Biochemist: The target is universal stress protein F from Alphaproteobacteria, and the binder is a 68-residue minibinder.

Target sequence: MYSSILVPIDLDEPSSWQKSVPTALALGRCFDARIALAHVVPESLLTLKGQWSSLSVRRMLDDHRIRLMTLADELAGGARVEAHVTSGSIYDGILQIAAETGADLIVLASHRPQMKDYLIGANAARVVRHARCSVMVVRDQDS

Starting binder sequence: SAIARLKKVLQEDGEGVSVKPQVPFNDPSKVPEHLSKLGSLMKLLNKIEIKYEVKILTPEDLDADDDQ

A model of the two together, with the target as the first chain:
Amino acid sequence: MYSSILVPIDLDEPSSWQKSVPTALALGRCFDARIALAHVVPESLLTLKGQWSSLSVRRMLDDHRIRLMTLADELAGGARVEAHVTSGSIYDGILQIAAETGADLIVLASHRPQMKDYLIGANAARVVRHARCSVMVVRDQDS
Amino acid sequence: SAIARLKKVLQEDGEGVSVKPQVPFNDPSKVPEHLSKLGSLMKLLNKIEIKYEVKILTPEDLDADDDQ
């Protein structure tokens, strides 16, 4: 029985979790599993913002953590939903959080028409290739 | 119920769920646990009558560009 489900999300692209988060929450209730929301602040964003100051980078990371914790609290509704933020390479960060949380399932969404340049899709492919646990991909078709 | 909610989220004509199974080939003692978890997932998906497939996922399956 699955015990820890990781759901990678892009806080800056709400459509990235429209199907994956509800799916994971429902699976968590079916399996009585913990849900971990994972967000990786991309290194390119850190480089861009870091040109201002180190305080600007720290505040940005704290803001992302607070935003994810707020989302986790809103989604919990009596379920166990945790927030995990890291920075760097998106796919490495997701895999790092998966290892740290002991994830035994990763739930991803595929958003072909809404992906600007397949960037999220490319990170999903890398996660699927390198994950040490099963990966479930749910397709989110055009309405 | 949780099962009914899952069915509602995943119930779309022409939609699919793809599962990439991960079997720890470097630790055979963990294989039965992983297969049992996969079996539980497949049983749940069968119960809610949605299309799914279990396969090795490719970048094309995820609409991702290759790293060239």
């Amino acid at each position: 029985m699955y015990s820890s489900i990781l759901v990678p999300i892009d806080l800056d692209e709400p459509s990235s979790w429209q199907k994956s988060v509800p799916t994971a929450l429902a699976l968590g209730r079916c399996f009585d599993a913990r849900i971990a929301l994972a967000h990786v602040v991309p290194e390119s964003l850190l480089t861009l913002k870091g040109q201002w100051s180190s305080l600007s980078v720290r505040r940005m990371l704290d803001d992302h953590r607070i935003r994810l914790m707020t989302l986790a609290d809103e989604l919990a509704g009596g379920a166990r939903v945790e927030a995990h933020v890291t920075s760097g390479s998106i796919y490495d960060g997701i895999l790092q959080i998966a290892a740290e949380t002991g994830a035994d399932l990763i739930v991803l969404a595929s958003h072909r028409p809404q992906m600007k340049d397949y960037l999220i899709g490319a990170n999903a492919a890398r996660v699927v290739r390198h994950a040490r646990c099963s990966v479930m991909v749910v397709r989110d078709q055009d309405s | 119920s949780a099962i009914a909610r899952l069915k509602k989220v995943l119930q779309e004509d022409g939609e699919g769920v793809s599962v990439k199974p991960q079997v720890p080939f470097n630790d055979p003692s963990k294989v039965p646990e992983h297969l049992s978890k996969l079996g539980s997932l497949m049983k749940l998906l069968n119960k809610i009558e949605i299309k799914y497939e279990v396969k090795i996922l490719t970048p094309e399956d995820l609409d991702a560009d290759d790293d060239q």

What does the site look like?

Structural biologist: It combines a helical face, including target T23, A26, L27 and C30, with the strand around M136 and the nearby N-terminus. All the structures and effects here are computed from models of the interface, not measured.

Biochemist: Each candidate is compared with the best design so far, the reference. What happens with E15P+S18P?

Structural biologist: Binder loop residue E15 hydrogen-bonds to target Q141, and S18, in the first strand, pairs its backbone with target V137. The double replacement is expected to reduce affinity sharply, and no reliable placement emerges. Proline lacks an amide hydrogen and could disrupt strand pairing, though neither replacement is tested alone.

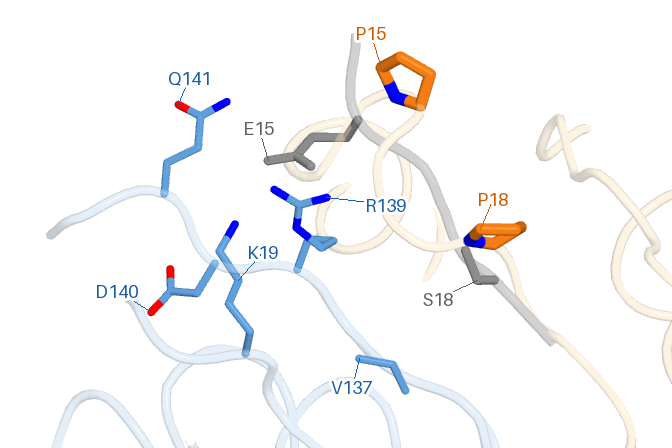
E15P+S18P near target V137, R139 and Q141, with old side chains gray, new ones orange and target residues blue. Throughout, dashed lines are the polar contacts of just the one model drawn; the description keeps to bonds found in a majority of the models.

Biochemist: What about Q22Y?

Structural biologist: Q22, in the same binder strand, lies against target R132 and C133, and its backbone bonds to S134. This candidate is expected to be a much stronger binder and becomes the reference. Tyrosine keeps those partners, while binder V9 gains contact with target K19. The ring may cover that loop better, but the contacts hardly explain so large a gain.

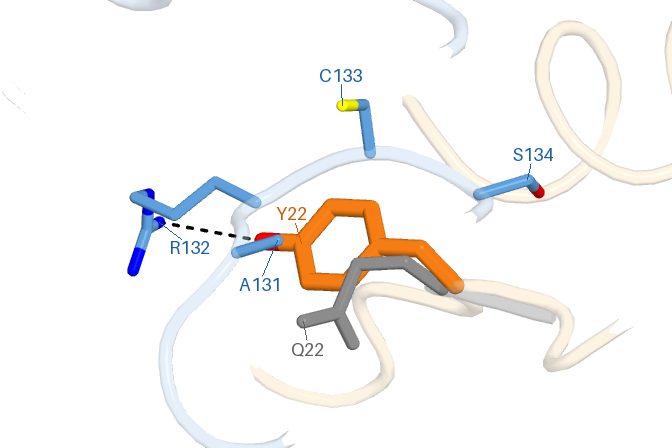
Q22Y beside target R132, C133 and S134.

Biochemist: And D13E?

Structural biologist: D13, in a binder loop, forms a salt bridge with target K19 and sits near the like-charged D140. Predicted affinity stays about the same, so the reference stands. Glutamate keeps the bridge and rests against K19, suggesting that either length can deliver the charge.

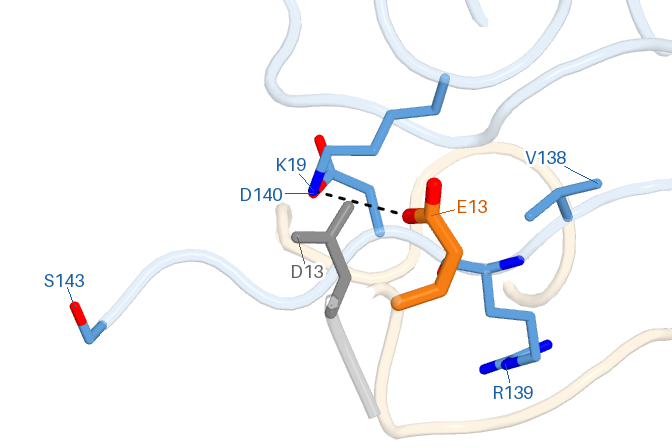
D13E with target K19 and D140.

Biochemist: How does L6V+V17L fare?

Structural biologist: L6, in the binder's first helix, touches target A26 and L27, while strand residue V17 touches target M136. A much weaker binder is expected. Both keep their partners, and L17 also reaches target V138, but binder V9 loses target K19. Shortening one side chain while lengthening the other may upset the fit.

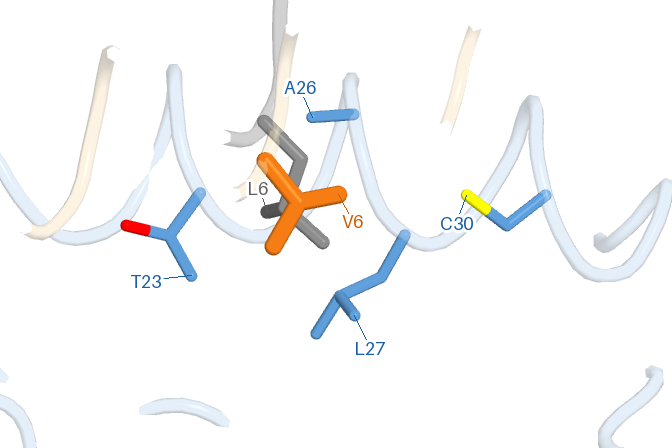
L6V facing target T23, A26, L27 and C30.

Biochemist: What does K37I do?

Structural biologist: K37, in the binder's second helix, contacts target M1 and Y2 and forms a salt bridge with D104. The replacement is expected to reduce affinity. Isoleucine retains the contact and backbone bond with Y2 but loses M1 and D104, probably because it lacks lysine's reach and charge.

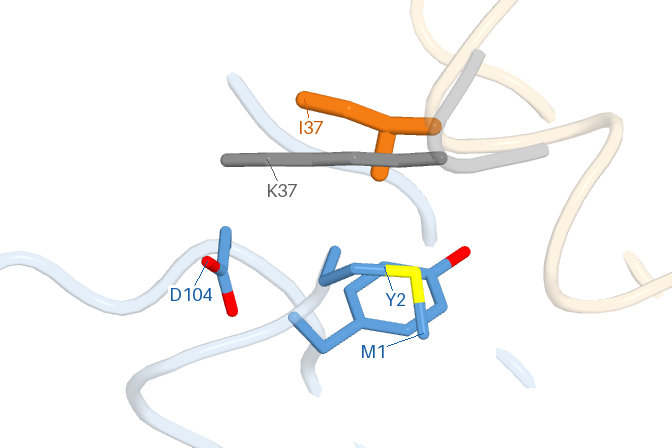
K37I beside target M1, Y2 and D104.

Biochemist: And P21I?

Structural biologist: P21, in the binder's first strand, only grazes target S134. Isoleucine is expected to enhance affinity, and it joins Q22Y in the reference. Its own contact with target V135 and M136 is light, but the pose shifts: the backbones of binder S18, K20 and Y22 now pair with target R139, V137 and V135, respectively. Removing proline plausibly allows this new strand register.

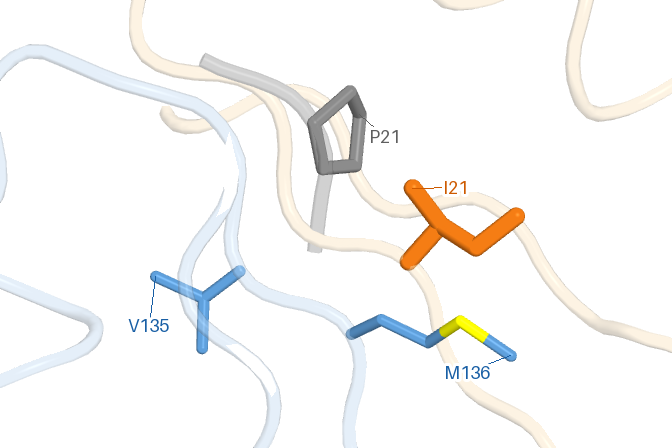
P21I near target V135 and M136, with the old binder laid onto the new pose.

Biochemist: What comes of K20R+Y22H?

Structural biologist: Both binder positions supply that backbone pairing, and Y22 now rests on target V128 and V137. Affinity is expected to change little, so neither is kept. The backbone bonds survive, and histidine touches V128 but not V137. In this pose, the pairing may matter more than the particular side chains.

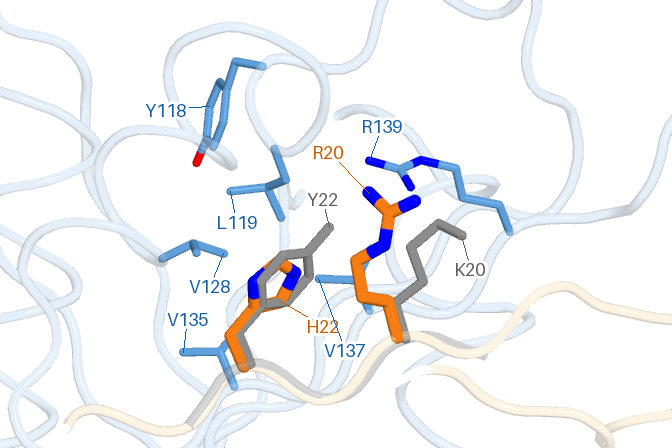
K20R+Y22H with target V128, V135 and V137.

Biochemist: And K20R alone?

Structural biologist: Binder K20 holds target V137 through its backbone. Again, the expected affinity is similar. Arginine preserves that bond, and binder P24 and N26 lose contacts around target A131 to S134 at no evident cost.

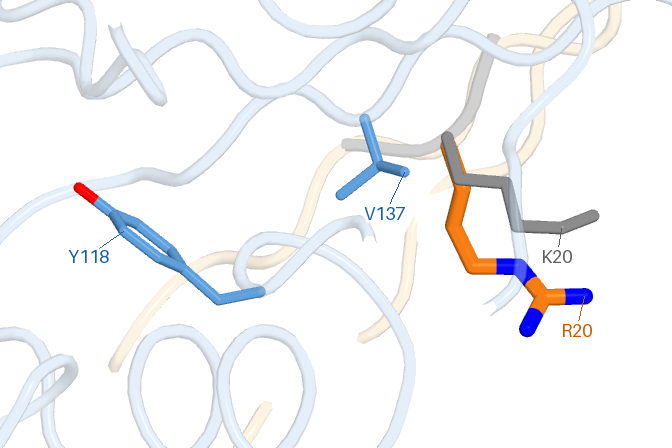
K20R near target Y118 and V137.

Biochemist: What about V19F+S40Y?

Structural biologist: Binder strand residue V19 sits against target M136, and S40, in the second helix, brushes target M1 and F31. This candidate is expected to be a weaker binder. F19 additionally reaches target T23 and V138, and Y40 contacts M1, but binder L10 loses V138. The added bulk may displace neighbors, although either ring could be responsible.

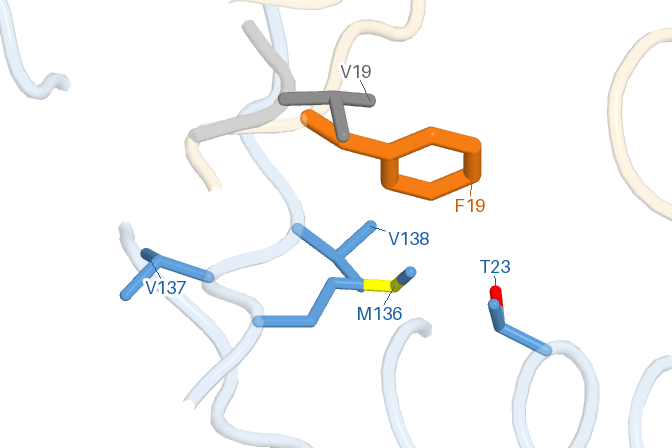
V19F among target T23, M136 and V138.

Biochemist: How does L57E compare?

Structural biologist: L57, in the binder's second strand, touches target V128. Affinity is expected to hold roughly level, and leucine stays. Glutamate finds no lasting partner, so the original contact appears dispensable.

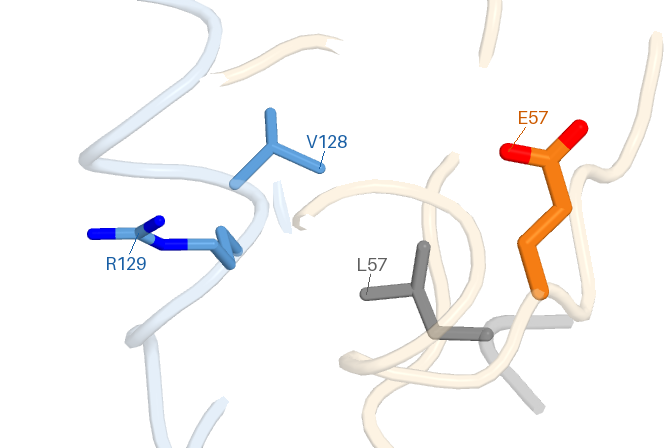
L57E near target V128 and R129.

Biochemist: And V9I+Y22N?

Structural biologist: V9, in the binder's first helix, touches target P22 and T23 and bonds to K19 through its backbone. Binder Y22 covers target V128 and V137. No appreciable change in affinity is expected. Isoleucine keeps valine's partners, while asparagine loses V137, retains V128 and the strand pairing, and adds a hydrogen bond to the target V135 backbone. An aromatic ring seems optional in this pose.

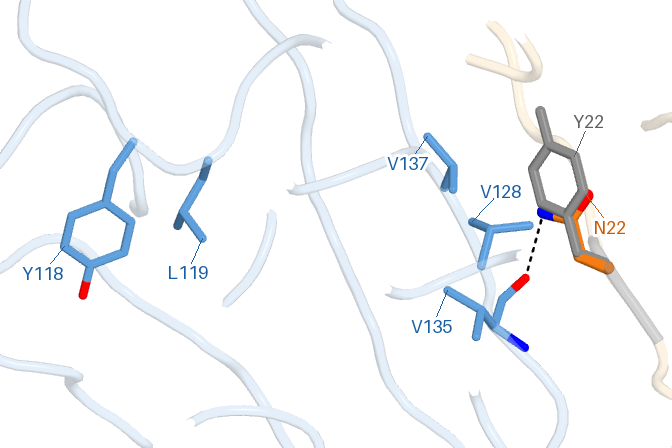
Y22N with target V128, V135 and V137.

Biochemist: What happens with L41Y?

Structural biologist: L41, in the binder's second helix, nestles against target Y2 and F31. Tyrosine is expected to reduce affinity. It extends to target L27 and L105, but backbone bonds from binder G16 to target Q141 and from binder L38 to target Y2 disappear. The larger, more polar side chain may fit only by nudging the binder out of place.

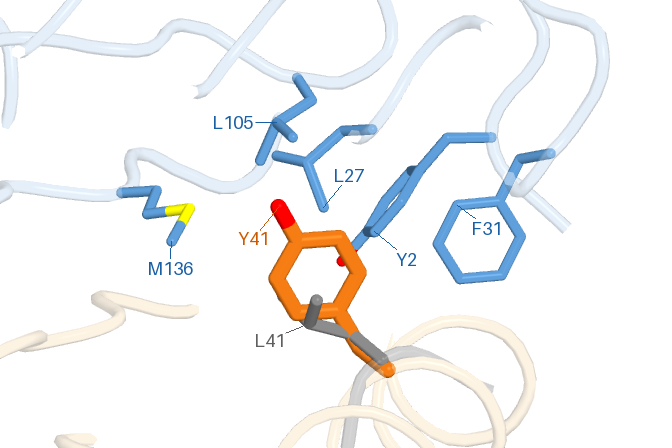
L41Y among target Y2, L27, F31 and L105.

Biochemist: What of I3F+D27Q?

Structural biologist: Binder I3, in the first helix, skims target C30, and loop residue D27 scarcely meets target R132. The pair is expected to bind about as well as the reference and is not retained. F3 settles against C30, and Q27 hydrogen-bonds to R132. These contacts may be too peripheral to add much.

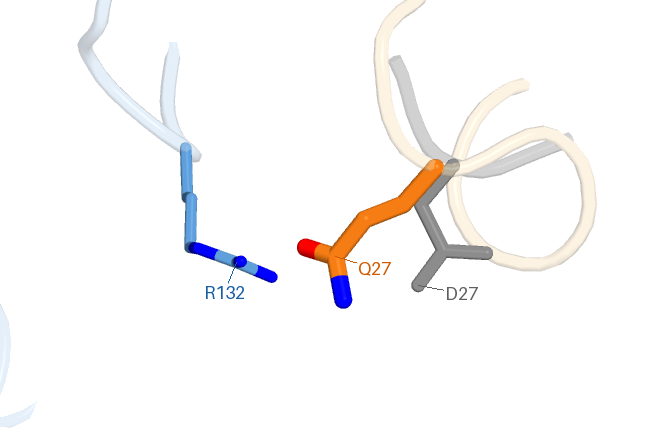
D27Q beside target R132.

Biochemist: And K37F+L38S?

Structural biologist: Binder K37 touches target M1 and Y2 and pairs with the charge of D104, while its helix neighbor L38 makes a backbone bond to Y2. Together the replacements are expected to reduce affinity. Serine keeps that bond and phenylalanine keeps lysine's neighbors, but the salt bridge is gone. As with K37I, this points to the charge, though L38S may contribute.

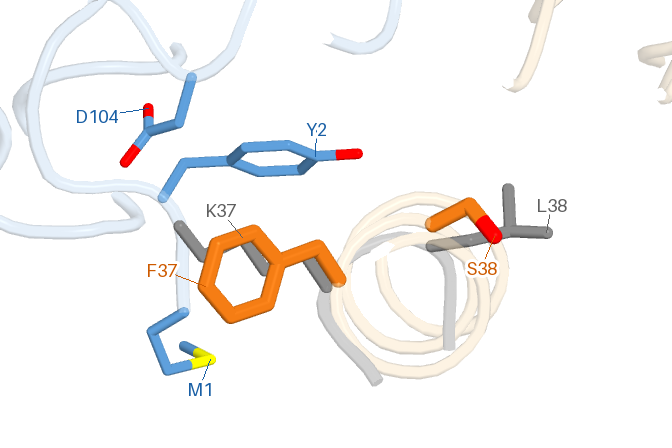
K37F+L38S with target M1, Y2 and D104.

Biochemist: How about V9Q+L44W?

Structural biologist: Binder V9 meets target K19, P22 and T23, and L44, in the second helix, meets target C30 and F31. The result is expected to be a weaker binder. Q9 keeps only P22. W44 leaves F31 and spreads across target T23, A26, L27 and C30, while binder L6 loses L27. Crowding by tryptophan, glutamine's polarity, or both could be the cause.

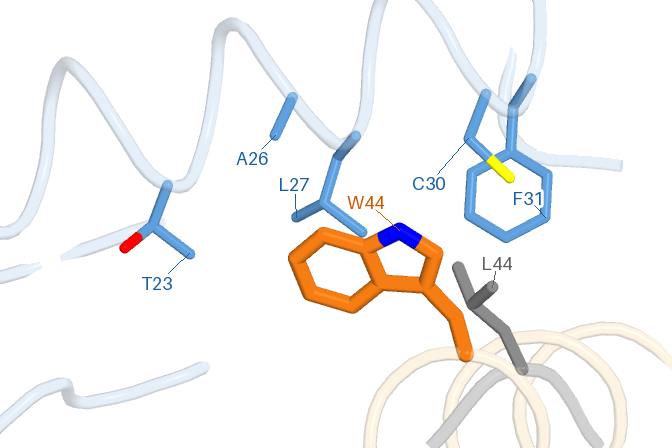
L44W near target T23, A26, L27, C30 and F31.

Biochemist: What does V9I+Q68N give?

Structural biologist: Binder V9 has those same helical contacts, and Q68, at the binder's C-terminus, has no stable partner. Expected affinity is essentially unchanged, as is the reference. Isoleucine again preserves valine's contacts, probably because it is similarly branched and nonpolar, and N68 remains unengaged.

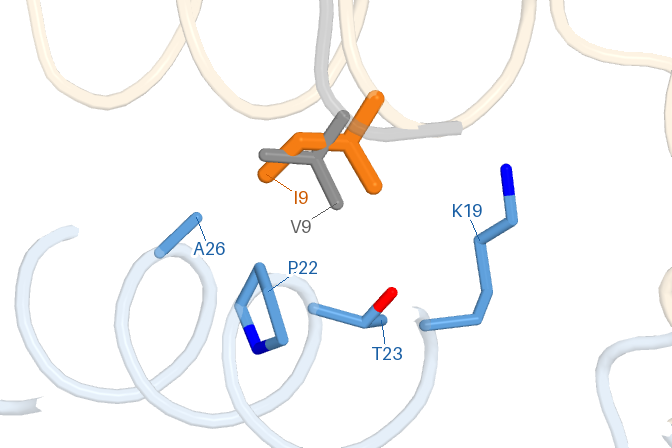
V9I beside target K19, P22 and T23.

Biochemist: And E12N+N26Y?

Structural biologist: Both lie in binder loops. E12 has no persistent target contact, and N26 hydrogen-bonds to the backbone of target A131. The combination is expected to enhance affinity and becomes the reference. N12 hydrogen-bonds to target K19 and D140. Y26 lies against target R129 and R132 and bonds to the R129 backbone, while binder L62 gains target H130. Removing a negative charge near D140 may help, as may laying a ring along the arginines, but their shares cannot be separated.

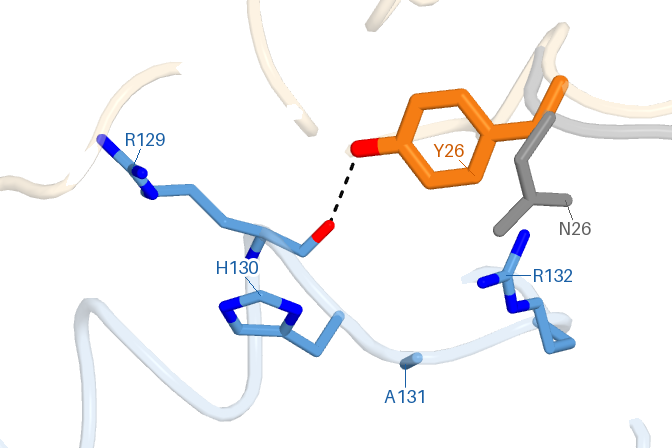
N26Y with target R129, H130, A131 and R132.

Biochemist: What about L10M?

Structural biologist: L10, in the binder's first helix, touches target V138. Methionine is expected to leave affinity about the same and is not adopted. It contacts target T23 and M136 instead, apparently an even trade within a largely nonpolar patch.

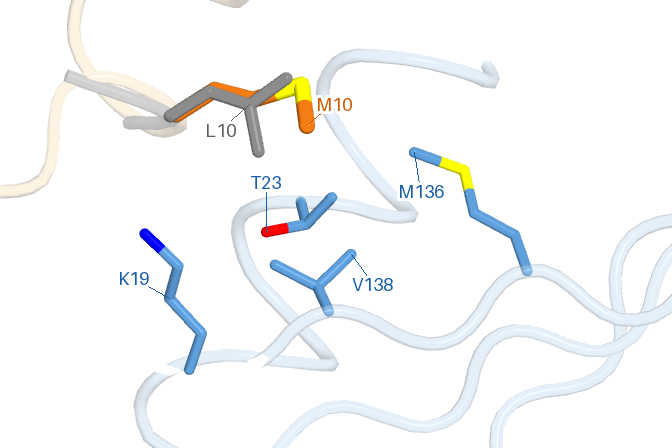
L10M among target T23, M136 and V138.

Biochemist: Which design comes out best overall?

Structural biologist: The one carrying E12N+P21I+Q22Y+N26Y. It is expected to be a much stronger binder than the start, and its interface is predicted with confidence.

Final binder sequence: SAIARLKKVLQNDGEGVSVKIYVPFYDPSKVPEHLSKLGSLMKLLNKIEIKYEVKILTPEDLDADDDQ

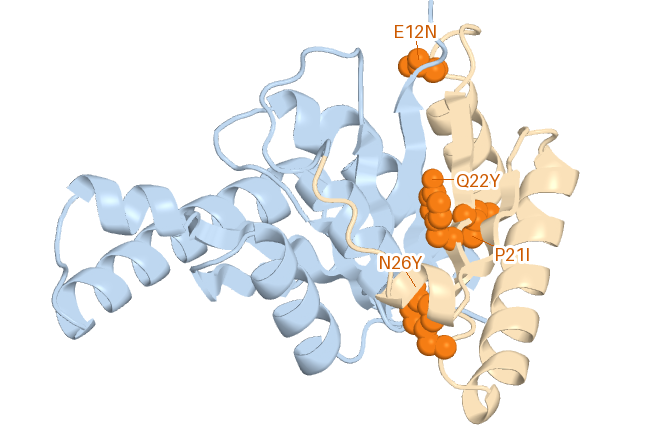
The whole final complex, with the target pale blue, the binder pale orange and side chains that differ from the start as orange spheres.

Biochemist: So what does this target want from a binder?

Structural biologist: The predictions favor a strand whose backbone at binder positions 18, 20 and 22 pairs with target R139, V137 and V135, with isoleucine rather than proline at 21. Tyrosine at 22 helps greatly in the initial pose, although candidates with histidine or asparagine hold level after the shift.

Around that strand, they favor moderately sized aliphatic side chains at binder 6, 9, 10, 17, 19, 41 and 44, and a lysine at 37 to meet target D104. In the binder's loops, the favored pairing is a neutral hydrogen-bonding residue at 12 with a tyrosine at 26 against the target's arginines.

They disfavor prolines in or beside the pairing strand, losing the charge at 37, and L6V+V17L. Large aromatics also fare poorly at 41 and, in combined replacements, at 19 and 44, where new contacts come with the loss of existing ones.